Side-chain preferences of a minibinder against the Pam3 plug protein gp18

A leucine near the N terminus of the target, the gp18 domain-containing baseplate plug protein of cyanophage Pam3, lay where two parts of an 83-residue minibinder met: an extended N-terminal loop and a set of helices. All structures and binding outcomes described here were computed, and no affinity measurement supports them.

The target sequence, possibly one domain of the protein, was: MNLQEIPLTPNNQHFSITLAGQLLNMRIIWRDAAGWVMDLMNSADEVLISGAPLVPGVDLLAQYKHLGIKGALVVAVENTAEQYPSKTNLGLASHLYFIPESP

The starting binder was: MEEISLEELDEEIVRKYREEIEEKFKNKEEIEEYIKEVAKSADEEEQIILQILYSMWLEKNDPEAYEEWVREQRRAFAENAEN

The two are predicted to dock like this:
């Protein structure tokens, strides 16, 4: 299975996206004390995941495998002085990836 | 609301490193040594791919090490996200 990037920008954003065949809505918001956080909703805008911080290397779906989204969501940061998704580097030097589950 | 399309990374590079990590090594120390050597000549995309593959290997194959690594990442994140 290949790695897929979710192309983000350094802005608060709210969009629909298909992950492993499942249509979802995702919201990425900067929060002063927590940094960038993700909310994930189903296509009816019912919240599935609320306030998951974009911590590099952590599978953001690890506590949510019961939702049936077949894969992992992982943040990675380019090898720079900033080793986290800063307010200005999101989608530029920091990236969000979806890794579909292997058959 | 806009719909975002996923963008594929280089499949050959991902497959190469996945095969090396998943088939060749028995423990995290061997994988870390491999990654350290490859990183000397790896570009940014390759380094990101290696980082992701290593974290996924840990989660599957050494859950205790994965949990410790996650705690360290969260600690570092909290220190760096303060502004």
């Amino acid at each position: 299975m290949n790695l897929q990037e979710i192309p983000l920008t350094p802005n608060n954003q709210h969009f629909s996206i298909t992950l492993a065949g499942q249509l979802l809505n995702m919201r990425i918001i900067w929060r002063d004390a927590a940094g960038w956080v993700m909310d994930l909703m189903n296509s009816a805008d019912e919240v599935l995941i609320s306030g998951a911080p974009l911590v590099p290397g952590v599978d953001l779906l690890a506590q949510y495998k019961h939702l049936g989204i077949k894969g992992a969501l992982v943040v990675a940061v380019e090898n720079t002085a900033e080793q986290y998704p800063s307010k200005t580097n999101l989608g530029l030097a920091s990236h969000l990836y979806f890794i579909p589950e292997s058959p | 609301m806009e719909e975002i399309s996923l963008e594929e990374l280089d499949e050959e590079i991902v497959r190469k490193y996945r095969e090396e990590i998943e088939e060749k090594f028995k423990n995290k120390e061997e994988i870390e040594e491999y990654i350290k050597e490859v990183a000397k000549s790896a570009d940014e995309e390759e380094q990101i791919i290696l980082q992701i593959l290593y974290s996924m290997w840990l989660e599957k194959n050494d859950p205790e090490a994965y949990e410790e690594w996650v705690r360290e990442q969260r600690r570092a994140f909290a220190e760096n996200a303060e502004n």

That leucine, target L3, contacted binder L9, V14 and I52. The binder's loop made backbone hydrogen bonds to target L3, E5 and S16, while its third and fourth helices covered a largely nonpolar surface including target V55, V58, Y97 and I99. Each step introduced one or more substitutions into the best binder so far, the incumbent, and was judged against it.

Step 1. The predicted consequence of E2R was preserved binding, and the incumbent stayed. Binder position 2, in the loop, kept its backbone-to-backbone hydrogen bond with target S16, although a further bond to that serine disappeared. Main-chain pairing needs no particular side chain, which may explain why the charge reversal was tolerated.

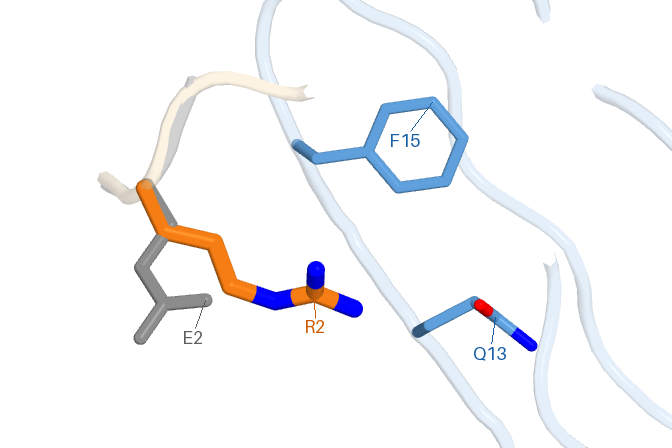
E2R near target Q13 and F15, with the old side chain in gray, the new one in orange and target residues in blue. The close-ups each come from a single predicted structure, whose polar contacts are dashed; only those that persist from model to model count as bonds in the text.

Step 2. Modelled binding after L6N deteriorated, and the substitution was dropped. The loop leucine had packed against target Q4, I6, I17 and L19. Asparagine contacted only Q4, and the hydrogen bond it formed there apparently could not repay the lost hydrophobic burial. Binder E8 also lost its own hydrogen bond to target Q4.

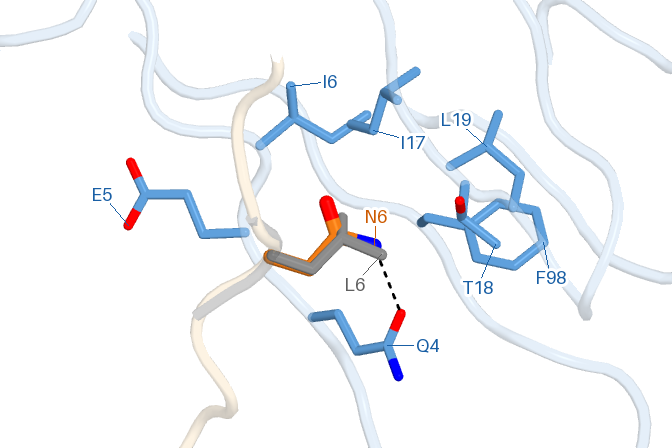
L6N among target Q4, I6, I17 and L19.

Step 3. With E44N, the computed complex seemed just as tightly bound, so the incumbent remained. In the third helix, binder E44 had sat near the like charge of target E78 and hydrogen-bonded to the backbone of target N79. Asparagine simply rested against E78. Relief of repulsion and loss of the bond may have offset each other.

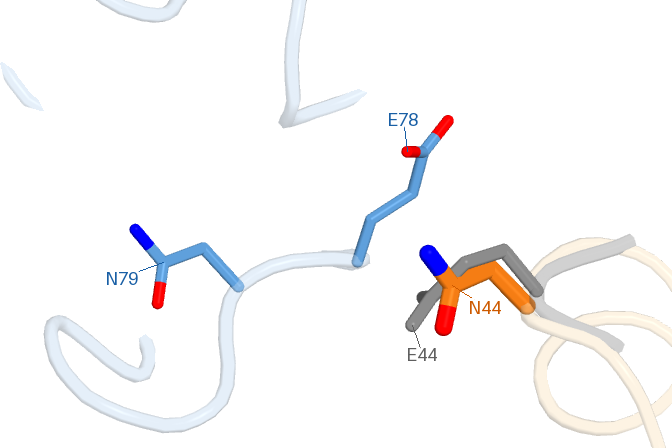
E44N beside target E78 and N79.

Step 4. For L6H, the predicted verdict was strongly unfavorable, and the variant was discarded. It could not be placed reliably on the target, so its contacts could not be read. A polar imidazole was plausibly a poor replacement for leucine against target I6, I17 and L19.

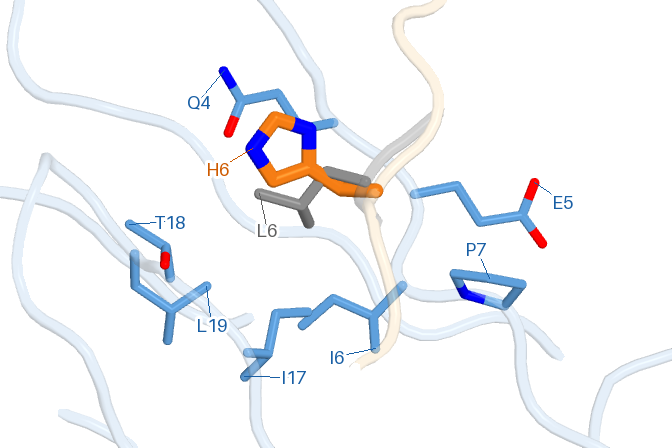
L6H with target Q4, I6, I17 and L19.

Step 5. The computed consequence of L6F was weakened binding, and leucine was retained. Phenylalanine kept the leucine's partners and also reached target T18 and F98, but binder E8 again lost its hydrogen bond to target Q4. Taken with asparagine and histidine, this suggested that the site selected for shape as well as hydrophobicity.

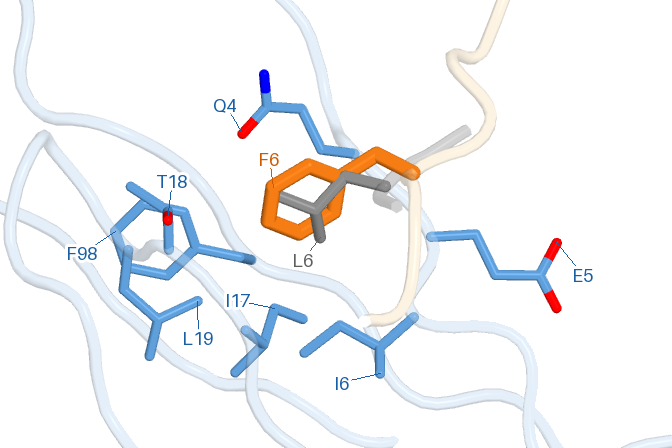
L6F surrounded by target I6, I17, T18, L19 and F98.

Step 6. Predicted binding after E2D remained comparable, and the incumbent stood. The shorter acid preserved the hydrogen bonding to target S16, consistent with a position that contributed mainly through its backbone.

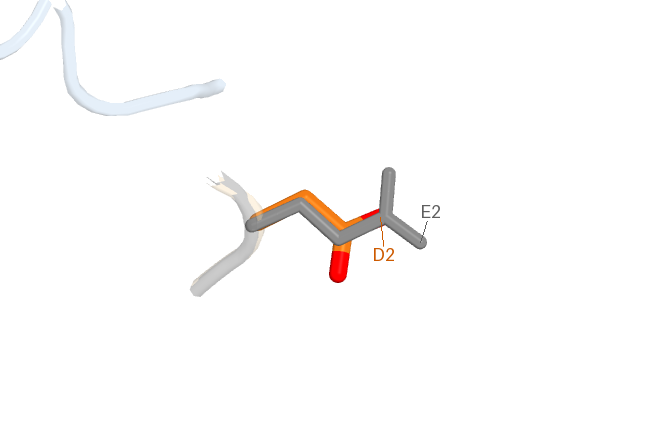
E2D, with no target residue close enough to be drawn.

Step 7. With E3L/R18L, the modelled complex seemed far more loosely bound, and neither substitution was kept. Binder E3 had only grazed target S16 and T18, whereas R18, in the first helix, had hydrogen-bonded to the backbone of target M1. Leucine cannot supply that side-chain bond, but the variant had no dependable binding geometry, and the two changes could not be separated.

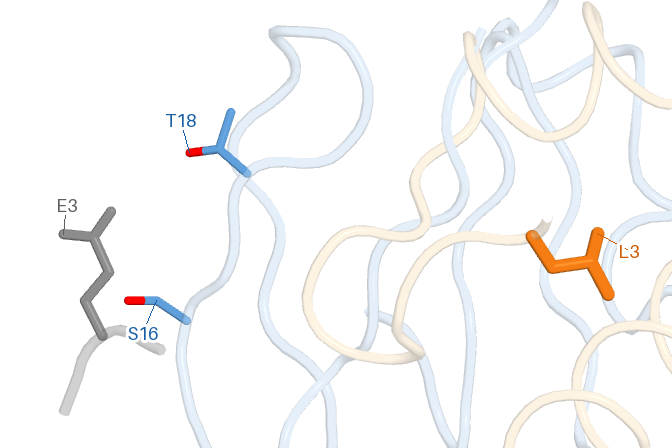
E3L near target S16 and T18, with the variant laid onto the earlier design's pose.

Step 8. For S55V, the predicted verdict was favorable, and the variant became the incumbent. The serine, in the binder's third helix, had scarcely reached target G57; valine packed against it. A glycine leaves its backbone exposed, and a small branched side chain probably covered it better. Binder W69 also gained a hydrogen bond to that backbone, while binder M56 and Q73 met target A72 and V58, respectively.

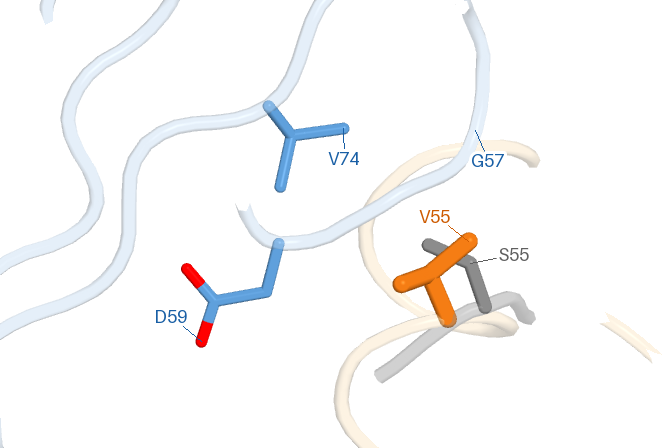
S55V with target G57, D59 and V74.

Step 9. The modelled consequence of E2K/E44K/E59S was preserved binding, and the set was not adopted. Binder K2 kept the backbone pairing with target S16, and K44 turned a repulsion with target E78 into a salt bridge. Binder S59 escaped the like charge of target D59 but gave up contact altogether. The better charge matching brought no net gain, perhaps because water screens such interactions.

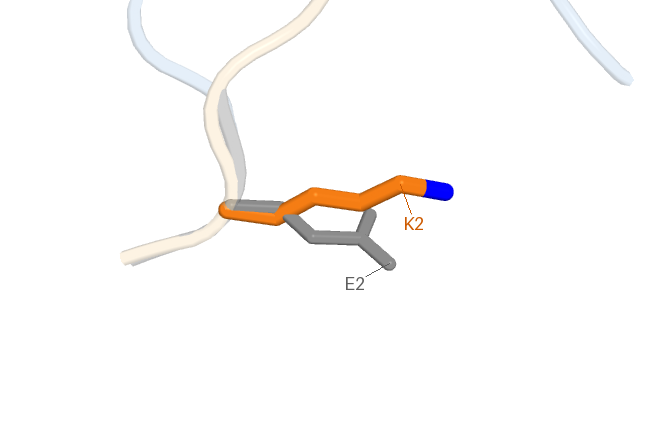
E2K, without any target residue near enough to appear.

Step 10. Computed binding after R18M deteriorated sharply, so arginine stayed. Both side chains packed against target M1, and the local contacts did not explain so large a loss. Elsewhere, binder E8 released target Q4 and binder M56 left target A72. Since R18L had also belonged to a much poorer variant, the arginine's charge or hydrogen-bonding capacity may have mattered near the target's N terminus.

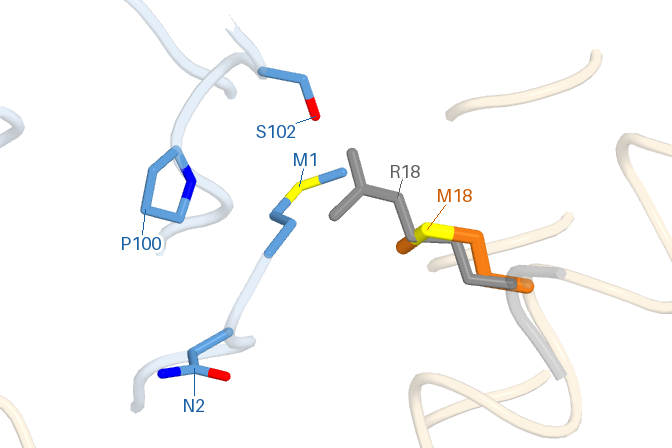
R18M near target M1, N2, P100 and S102.

Step 11. With M1W, the predicted complex seemed much more loosely bound, and the variant was set aside. The binder's first methionine had lain against target H14, F15, S16 and N25. Tryptophan found no lasting contact, and the binder shifted on the target. The rigid indole presumably could not follow a strand surface to which flexible methionine had adapted.

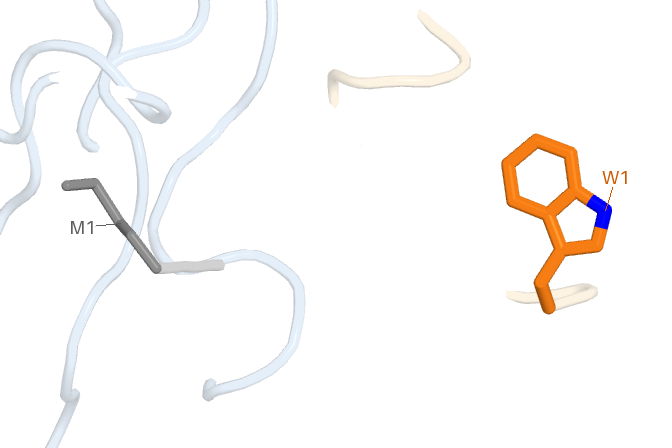
M1W, with the old binder laid onto the new pose and no target residue close enough to be drawn.

Step 12. For I52V, the computed verdict was favorable, and valine joined S55V in a new incumbent. This third-helix position kept its contacts with target L3 and I99 but lost that with Y97, while binder V14 gained one with target N2. The contacts alone did not account for the improvement; removing a methyl group may have let the helix seat more comfortably.

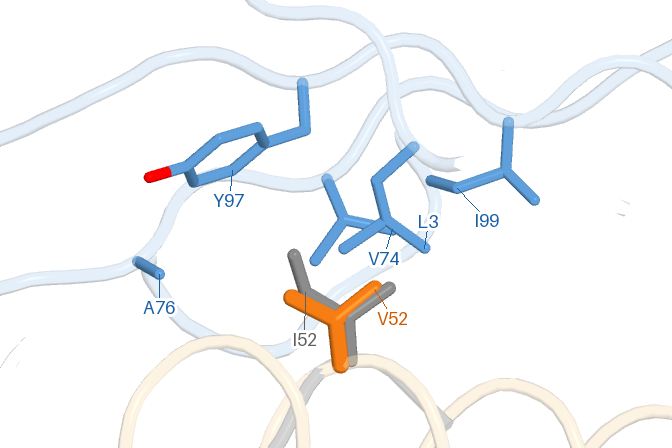
I52V facing target L3, Y97 and I99.

Step 13. The predicted consequence of Q47R/W69H/A76R was strengthened binding, and all three were carried forward. In the fourth helix, binder H69 preserved the tryptophan's hydrogen bond to the backbone of target G57, as another ring NH donor could, but not its packing. Positions 47 and 76 made no persistent target contact before or after. Binder V55 gained target V58, and binder F77 gained target P56. No single substitution could be credited.

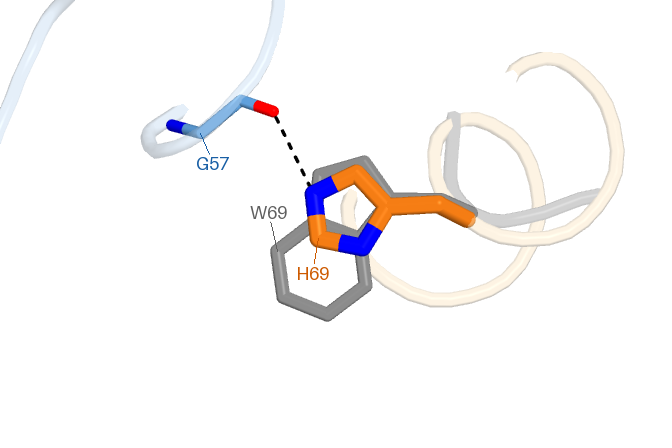
W69H beside target G57.

Step 14. Modelled binding after R74S remained comparable, leaving the incumbent in place. Arginine and serine alike only brushed target V55 from the binder's fourth helix, suggesting that the long charged side chain had contributed little. New contacts elsewhere, including binder I48 with target E78 and binder Q51 with the backbone of target V77, brought no evident benefit.

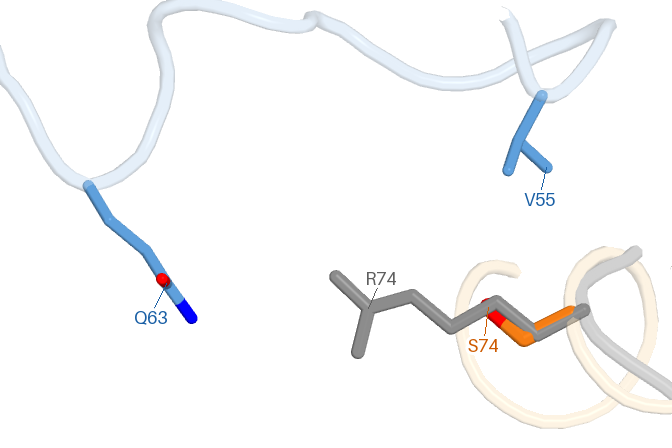
R74S near target V55 and Q63.

Step 15. With S5G/R74Y, the computed complex seemed more tightly bound, and the pair entered the incumbent. Binder G5, like the serine before it, made only glancing contact with target E5 and P7. Tyrosine packed against target V55 and V58, offering a broad nonpolar face that arginine and serine lacked. This was a plausible source of the gain, although added loop flexibility from glycine could not be excluded.

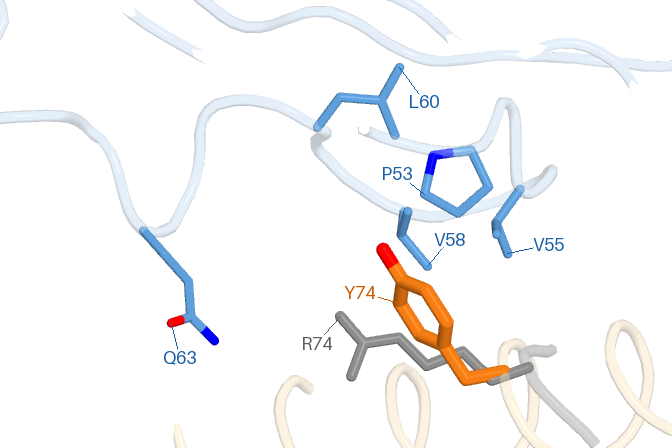
R74Y with target P53, V55, V58 and L60.

Step 16. For E44D, the predicted verdict was neutral, and glutamate was kept. Aspartate lost the packing against target E78 and the hydrogen bond to the backbone of target N79, and placed its charge near E78. As with asparagine and lysine, the chemistry at binder position 44 appeared to matter little.

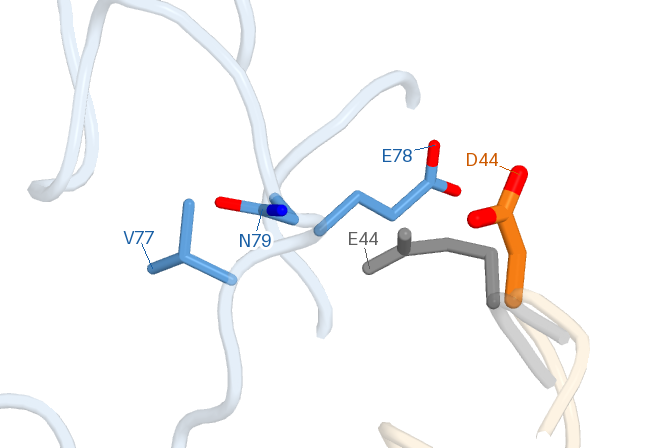
E44D alongside target V77, E78 and N79.

The best design overall was the incumbent from step 15, carrying S5G/Q47R/I52V/S55V/W69H/R74Y/A76R. Its interface was modelled with confidence, and its predicted binding was far better than that of the starting binder.

Its sequence was: MEEIGLEELDEEIVRKYREEIEEKFKNKEEIEEYIKEVAKSADEEERIILQVLYVMWLEKNDPEAYEEHVREQYRRFAENAEN

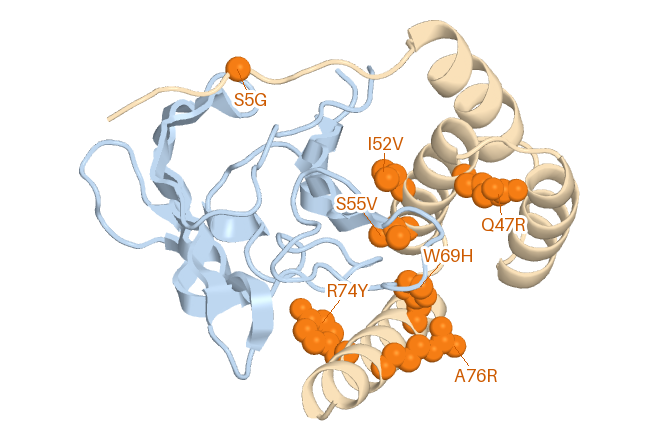
The whole final complex, with the target in pale blue, the binder in pale orange and side chains that differ from the start as orange spheres.

The predictions favored a binder whose loop paired with the backbone of target L3, E5 and S16, held by a flexible methionine at binder position 1 against target H14 and F15 and a leucine at position 6 against target I6, I17 and L19. They also favored arginine at binder position 18, beside target M1. In the third helix, compact valines suited position 52, against target L3 and I99, and position 55, against target G57. The best fourth helix offered a hydrogen-bond donor at position 69 to the backbone of target G57 and an aromatic ring at 74 over target V55 and V58, although both H69 and Y74 were tested only alongside other substitutions.

The predictions argued against polar or aromatic replacements for binder L6, tryptophan at position 1 and nonpolar replacements for R18. Binder positions 2 and 44 tolerated either charge, and charge matching near target E78 and D59 brought no computed advantage. On this evidence, the target preferred backbone pairing supported by nonpolar side chains of closely fitting size.